Scientist: The target is a eukaryotic cystatin domain-containing protein: MSSVSKNQMGPVKDVDPKIAEIVSTREIKHAAIHALHEKHRENKMHKFVEDNFQEHVQAWKPLKYAEEVVAYGVNYFVKVQIAPTLCVHIRVHRQKHHDVWDFYSLHETIKHNQATCIWTIDEPLVYFNA

The starting design is a 94-residue minibinder: SNEEAFRELVAQHDEVAGYVTPEEARRFHRLFNKLLGHIDKVVNLLLAIEDRGGRGARRRRRIIRRLQRRARRVIRRIRRLLRKVQRRARRLHQ

Where do they meet?

Colleague: The binder's first two helices lie against target strands carrying R91, H93, D102 and Y104, and against loops carrying V4, S5, A71, Y72 and Q95 through H98. Every structure and binding effect here is computed, not measured. Each candidate is compared with the baseline, the best design so far.

Scientist: Is binding preserved, improved or reduced by the binder substitutions R7→N + N33→K?

Colleague: Greatly reduced, by prediction, with no reliable pose. R7 rests on target V4, while N33 hydrogen-bonds to target Y72 and R91. Lysine may be repelled by that arginine.

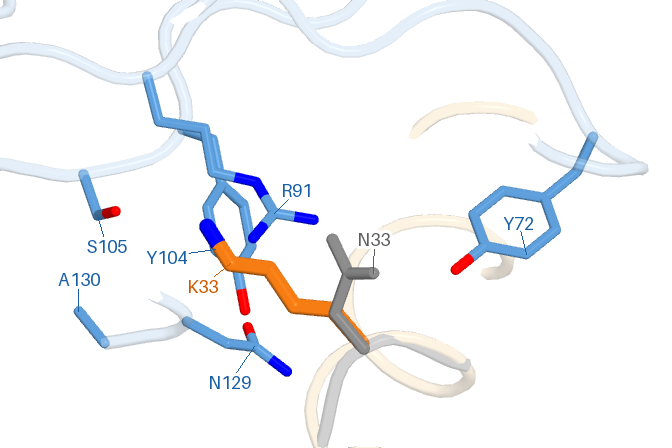
N33→K overlaid near target Y72 and R91, with the old side chain gray, the new one orange and target residues blue. Here and below, any dashes link polar atoms that lie close in one sampled model; a bond that most other predictions lack is treated as absent in the text.

Scientist: Which binds more tightly, T21→H + N33→F + G37→S or the baseline?

Colleague: The baseline, by a wide predicted margin; the candidate's placement is uncertain. T21 and G37 only graze the target, but phenylalanine cannot make N33's side-chain hydrogen bonds, a plausible cost.

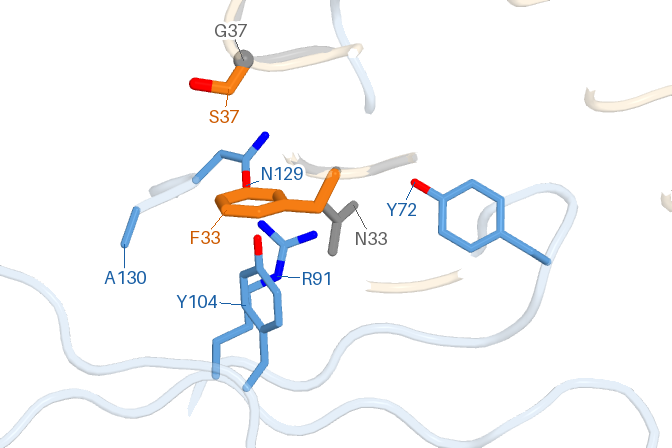
N33→F and G37→S overlaid near target Y72, R91 and N129.

Scientist: Does E3→M + A17→Q + P22→R weaken or strengthen the association?

Colleague: It weakens it sharply in the model. Yet M3 packs against target V4, Q17 adds a hydrogen bond to target H97, and R22 keeps proline's contacts with target Q95, H98 and V100. Binder F6 loses V4, but the contacts hardly explain so large a drop.

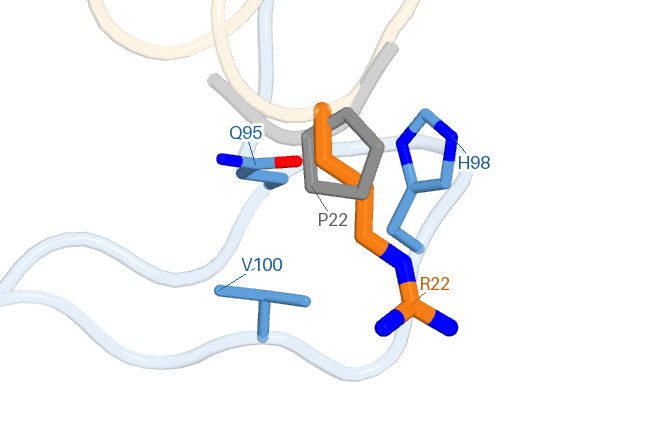
P22→R beside target Q95, H98 and V100.

Scientist: What happens to binding with F6→V + R30→P?

Colleague: It is predicted to fall steeply, leaving no trustworthy pose. Valine has less reach than the F6 ring, which lies against target V4 and Y72. Proline cannot replace R30's hydrogen bond to the target F103 backbone, and may distort helix 2.

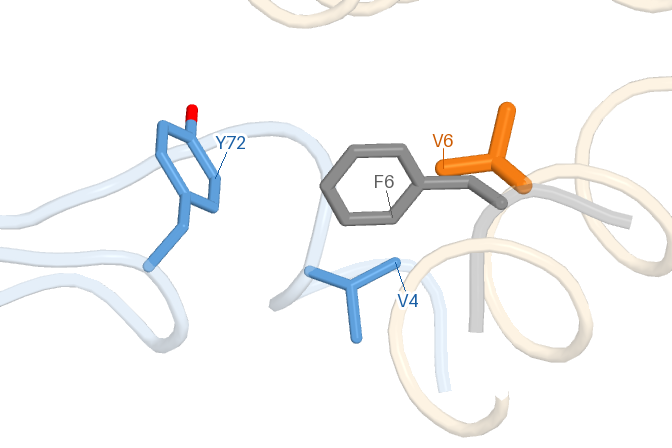
F6→V overlaid near target V4 and Y72.

Scientist: How does F6→L + R26→Q + D40→S compare with the baseline?

Colleague: Its predicted binding is far weaker, and its pose unresolved. Besides removing the ring, it neutralizes R26, which forms a salt bridge with target D102, and shortens D40, which rests on target S5.

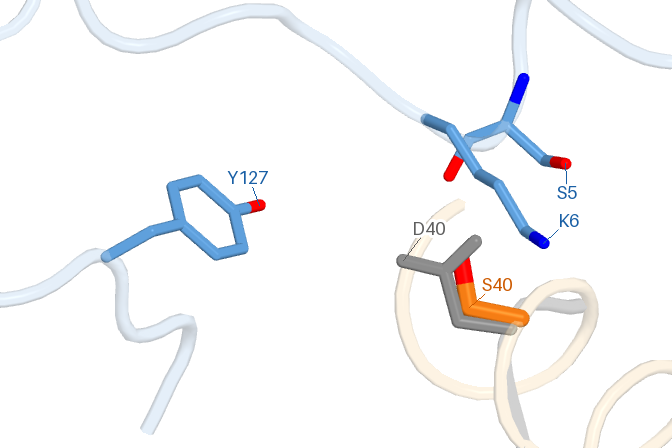
D40→S overlaid near target S5, K6 and Y127.

Scientist: Does H29→R + N33→D + D40→L strengthen or weaken binding?

Colleague: It weakens it greatly in the prediction, with no dependable pose. H29 nestles among target Y72, H93 and Y104, where a long, charged arginine may fit poorly. The neighbouring polar contacts of N33 and the S5 contact of D40 are also at stake.

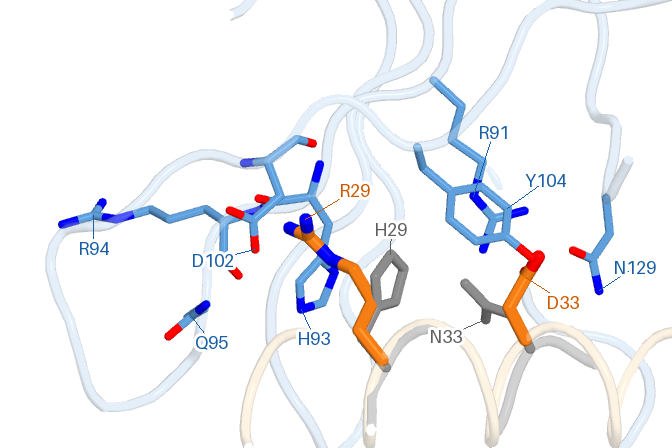
H29→R and N33→D overlaid near target R91, H93 and Y104.

Scientist: Is binding preserved, improved or reduced with A17→V + R30→K + L36→I?

Colleague: Much reduced, as modelled, and the placement is unclear. A17, R30 and L36 lie against target H97, Y104 and V4, respectively. The changes look mild, but valine and isoleucine branch near the backbone, which helices tend to disfavor, and lysine offers fewer hydrogen-bonding options than arginine.

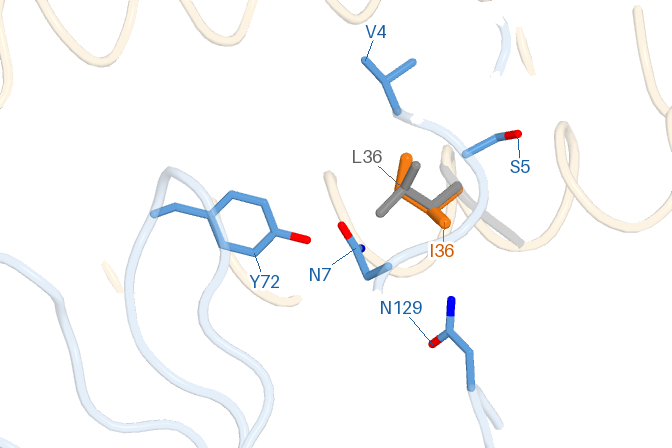
L36→I overlaid near target V4, S5 and Y72.

Scientist: Which holds the target better, P22→N + R26→Q + I39→F or the baseline?

Colleague: The baseline, by far, in the predictions; the candidate has no convincing pose. I39 only brushes target S5. Losing P22's rigid ring against target H98 and V100, along with R26's charge pairing, may loosen the start of helix 2.

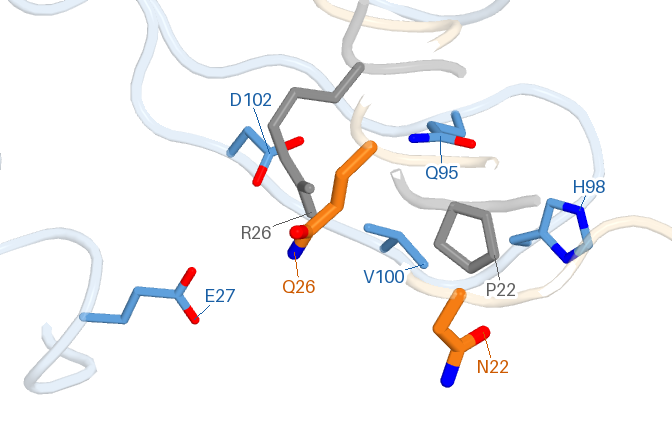
R26→Q and P22→N near target H98, V100 and D102.

Scientist: Does F6→V + A25→T weaken or strengthen the association?

Colleague: It is expected to weaken it severely, again without a settled pose. A25 sits against target Q95, where threonine may be too bulky, though the missing F6 ring could also be responsible.

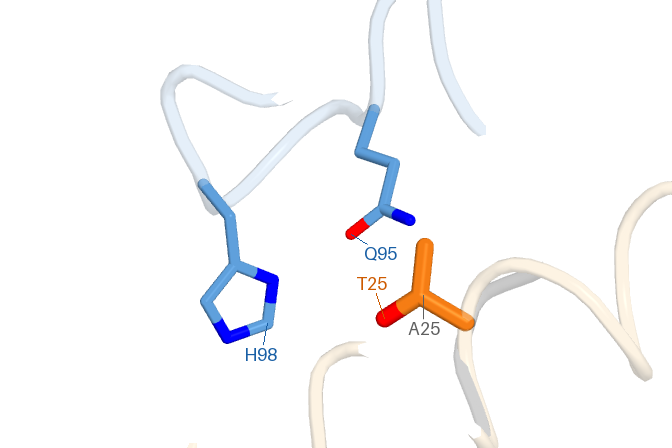
A25→T overlaid near target Q95 and H98.

Scientist: What becomes of binding with F6→I + A25→P?

Colleague: Predicted binding drops heavily, and the pose is doubtful. Isoleucine is hydrophobic but lacks a flat face for target Y72. Proline could disturb the helix where it meets target Q95.

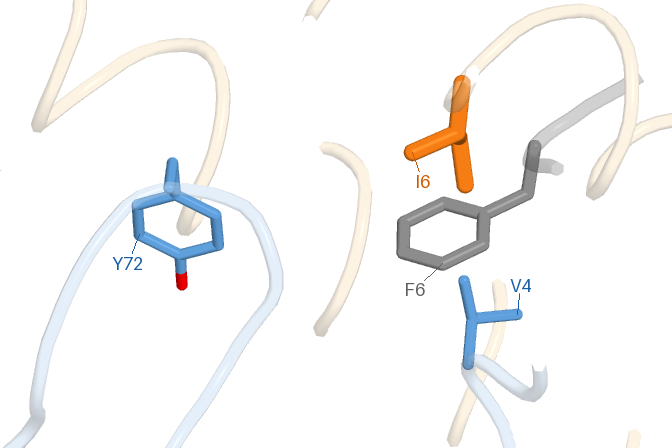
F6→I near target V4 and Y72.

Scientist: Between F6→L + L36→S + D40→N and the baseline, which binds more tightly?

Colleague: The baseline, though the predicted gap is more moderate. L6 keeps target V4 but loses Y72, while S36 and N40 only skim the target. Binder P22 also loses target V100. Thinner hydrophobic packing is a likely cause.

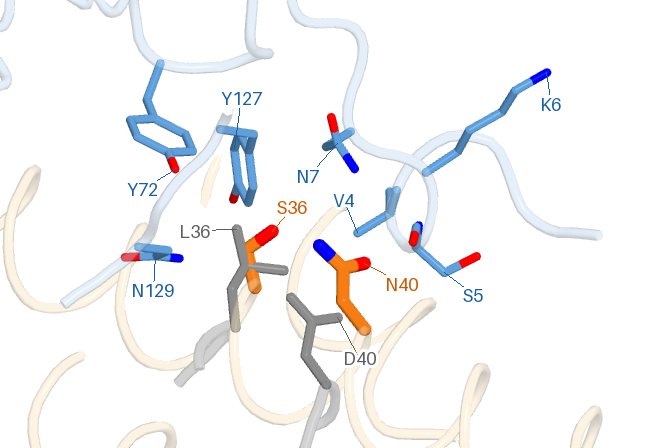
L36→S and D40→N near target V4, S5 and Y72.

Scientist: Does F6→H + R26→K strengthen or weaken binding?

Colleague: It weakens it substantially in the model. H6 makes no lasting target contact, and K26 still touches target D102 but without the salt bridge. Apparently, keeping a ring and a positive charge is not enough.

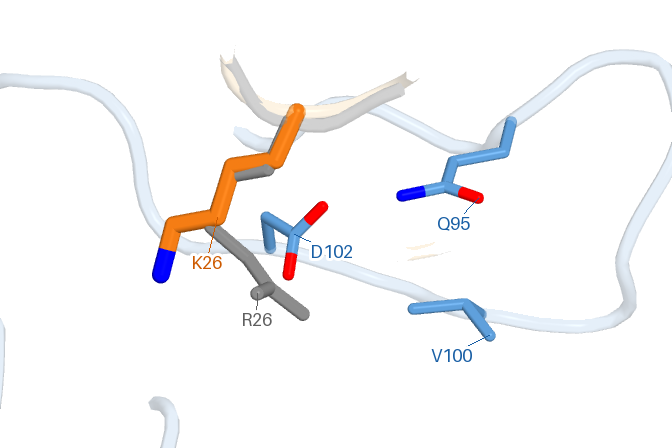
R26→K beside target Q95, V100 and D102.

Scientist: Is binding preserved, improved or reduced by R7→L + P22→V + F32→N?

Colleague: Strongly reduced, by prediction, with no credible pose. The substitutions alter R7's contact with target V4, remove the proline beside target H98, and replace the F32 ring against target Y72 with a small polar group. Any of these could contribute.

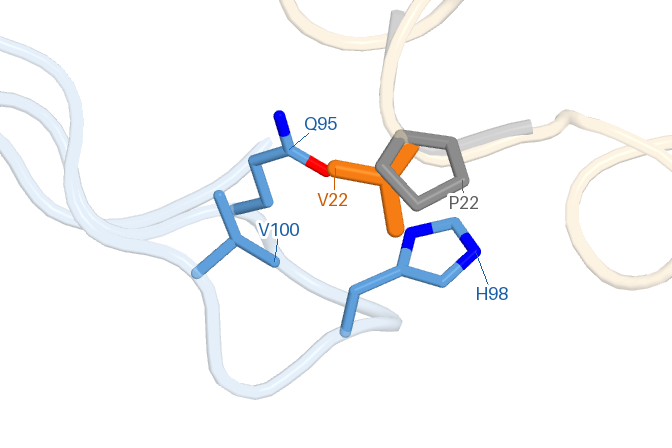
P22→V overlaid near target Q95, H98 and V100.

Scientist: How does H29→R + N33→D, with D40 unchanged, compare with the baseline?

Colleague: Its computed binding is far weaker, despite new salt bridges from R29 to target D102 and from D33 to target R91. Position 29 loses target Y72, binder V20 and P22 lose their backbone hydrogen bonds to target H98 and Q95, and binder D40 approaches the like-charged target E68. The new pairs seem to come at the expense of the overall fit.

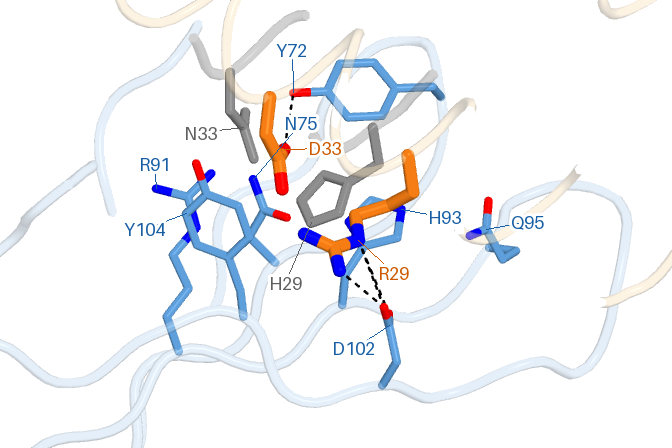
N33→D and H29→R near target R91, D102 and Y104.

Scientist: Does R7→F + P22→T + D40→Y weaken or strengthen the association?

Colleague: It weakens it greatly, as predicted, and no clear pose emerges. Large rings replace the residues touching target V4 and S5, possibly crowding that segment, and the proline is gone too.

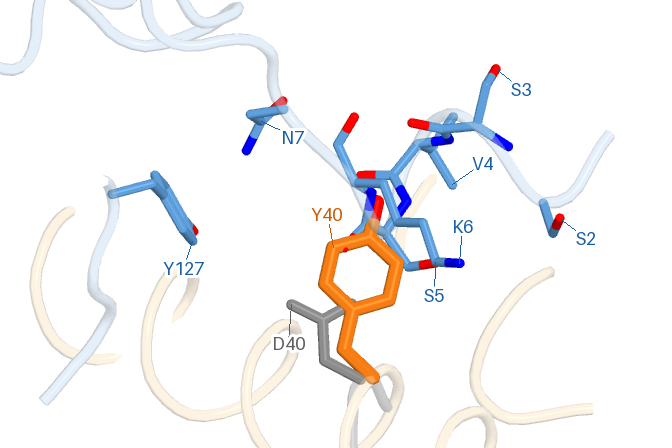
D40→Y overlaid near target V4, S5 and Y127.

Scientist: What happens to binding with H13→Y + R70→K?

Colleague: It is predicted to improve, and this becomes the baseline. H13 has no lasting target contact, whereas Y13 packs against target H97. Binder N33 also gains packing with target Y72. Position 70, in helix 3, stays off the interface, so tyrosine's longer reach is the likelier explanation, though it is not tried alone.

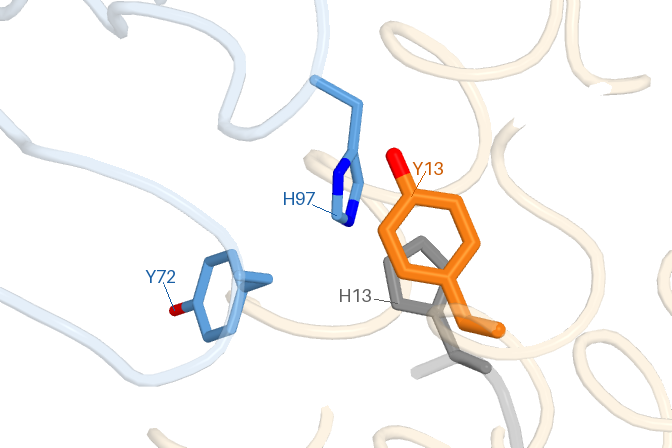
H13→Y near target Y72 and H97.

Scientist: Which binds more tightly, E3→Q + F32→P + L36→F or this new baseline?

Colleague: The baseline, by a large predicted margin. Q3 keeps target V4 and P32 still touches target Y72, but F36 loses the Y72 contact that leucine makes in this baseline. Binder H29 loses Y72 too, plus a hydrogen bond to target H93. A mid-helix proline may unsettle this whole face.

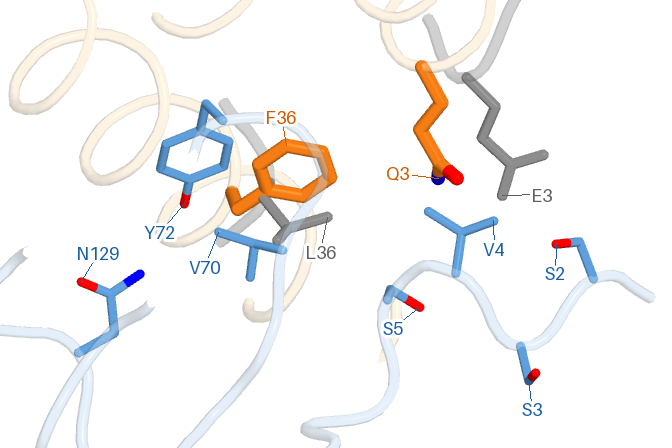
L36→F and E3→Q near target V4, S5 and Y72.

Scientist: Does F28→L + K34→R + R61→L strengthen or weaken binding?

Colleague: It strengthens it in the prediction, and all three join the baseline. Positions 28 and 61 make no sustained target contact before or after, and R34 only grazes target Y104. Binder H29 trades packing on Y104 for target G73, while binder N33 gains a hydrogen bond to target N75 and loses others to Y104 and N129. Helix 2 may be seated slightly differently, but the contacts give no clear cause.

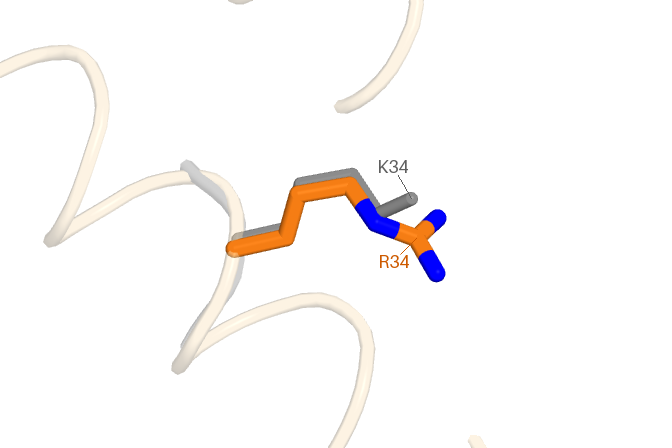
K34→R, with no target residue near enough to be drawn.

Scientist: Is binding preserved, improved or reduced with F32→Y + D40→E + L47→F?

Colleague: Reduced, as modelled, so the baseline stays. Y32 keeps target Y72, E40 leaves target S5 to hydrogen-bond with target Y127, and position 47 stays off the interface. Binder Y13 and H29 gain packing, but F6 loses target V4, A71 and Y72, which may outweigh the gains.

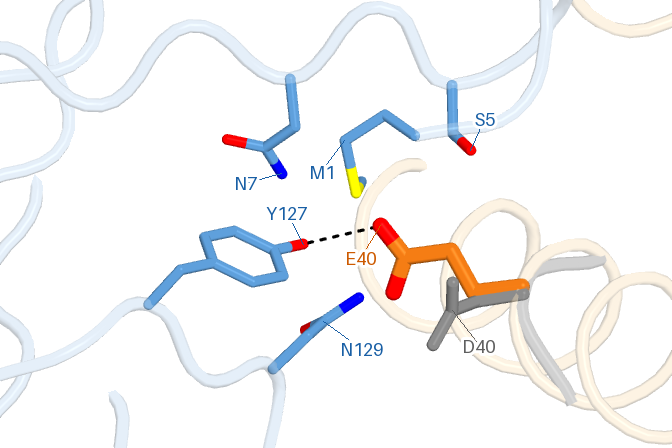
D40→E near target S5 and Y127, with the old binder laid onto the new pose.

Scientist: Which design comes out best overall?

Colleague: The one carrying H13→Y + F28→L + K34→R + R61→L + R70→K. Its interface is confidently modelled, and its predicted binding is far better than the starting design's.

Its sequence is: SNEEAFRELVAQYDEVAGYVTPEEARRLHRLFNRLLGHIDKVVNLLLAIEDRGGRGARRRLRIIRRLQRKARRVIRRIRRLLRKVQRRARRLHQ

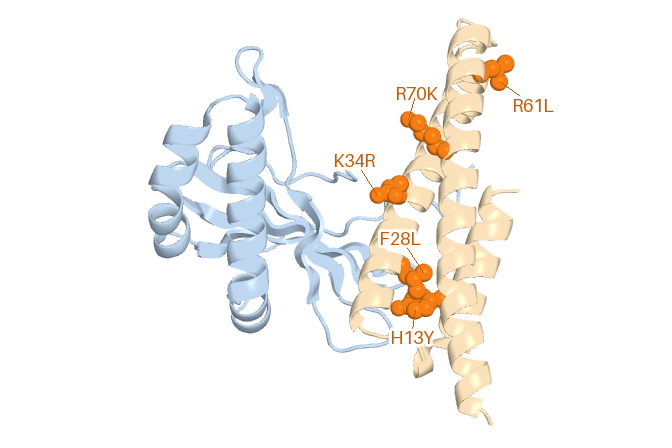
The final complex, with the target pale blue, the binder pale orange and side chains that differ from the start as orange spheres.

Scientist: So what does this target want from a binder?

Colleague: The predictions favor hydrophobic cover for target V4, A71 and Y72, supplied by binder F6, V10, F32 and L36. Every candidate replacing F6 fares worse. Over the strands, they favor compact hydrogen-bonding side chains: binder H29 near target N75 and H93, and N33 among target Y72, N75 and R91. Arginines at binder 26 and 30 reach target D102 and the backbone of F103 and Y104.

At the target's K96–H98 loop, the favored design pairs binder D14 with K96 and lays Y13 and A17 against H97. Binder V20 and P22 make backbone hydrogen bonds to target H98 and Q95, with a small A25 alongside.

The predictions argue against new prolines within helix 2, replacing P22 or D40, and gaining salt bridges at the cost of existing packing and backbone bonds. Since every candidate combines substitutions, these preferences are inferences, and none isolates a single residue's worth.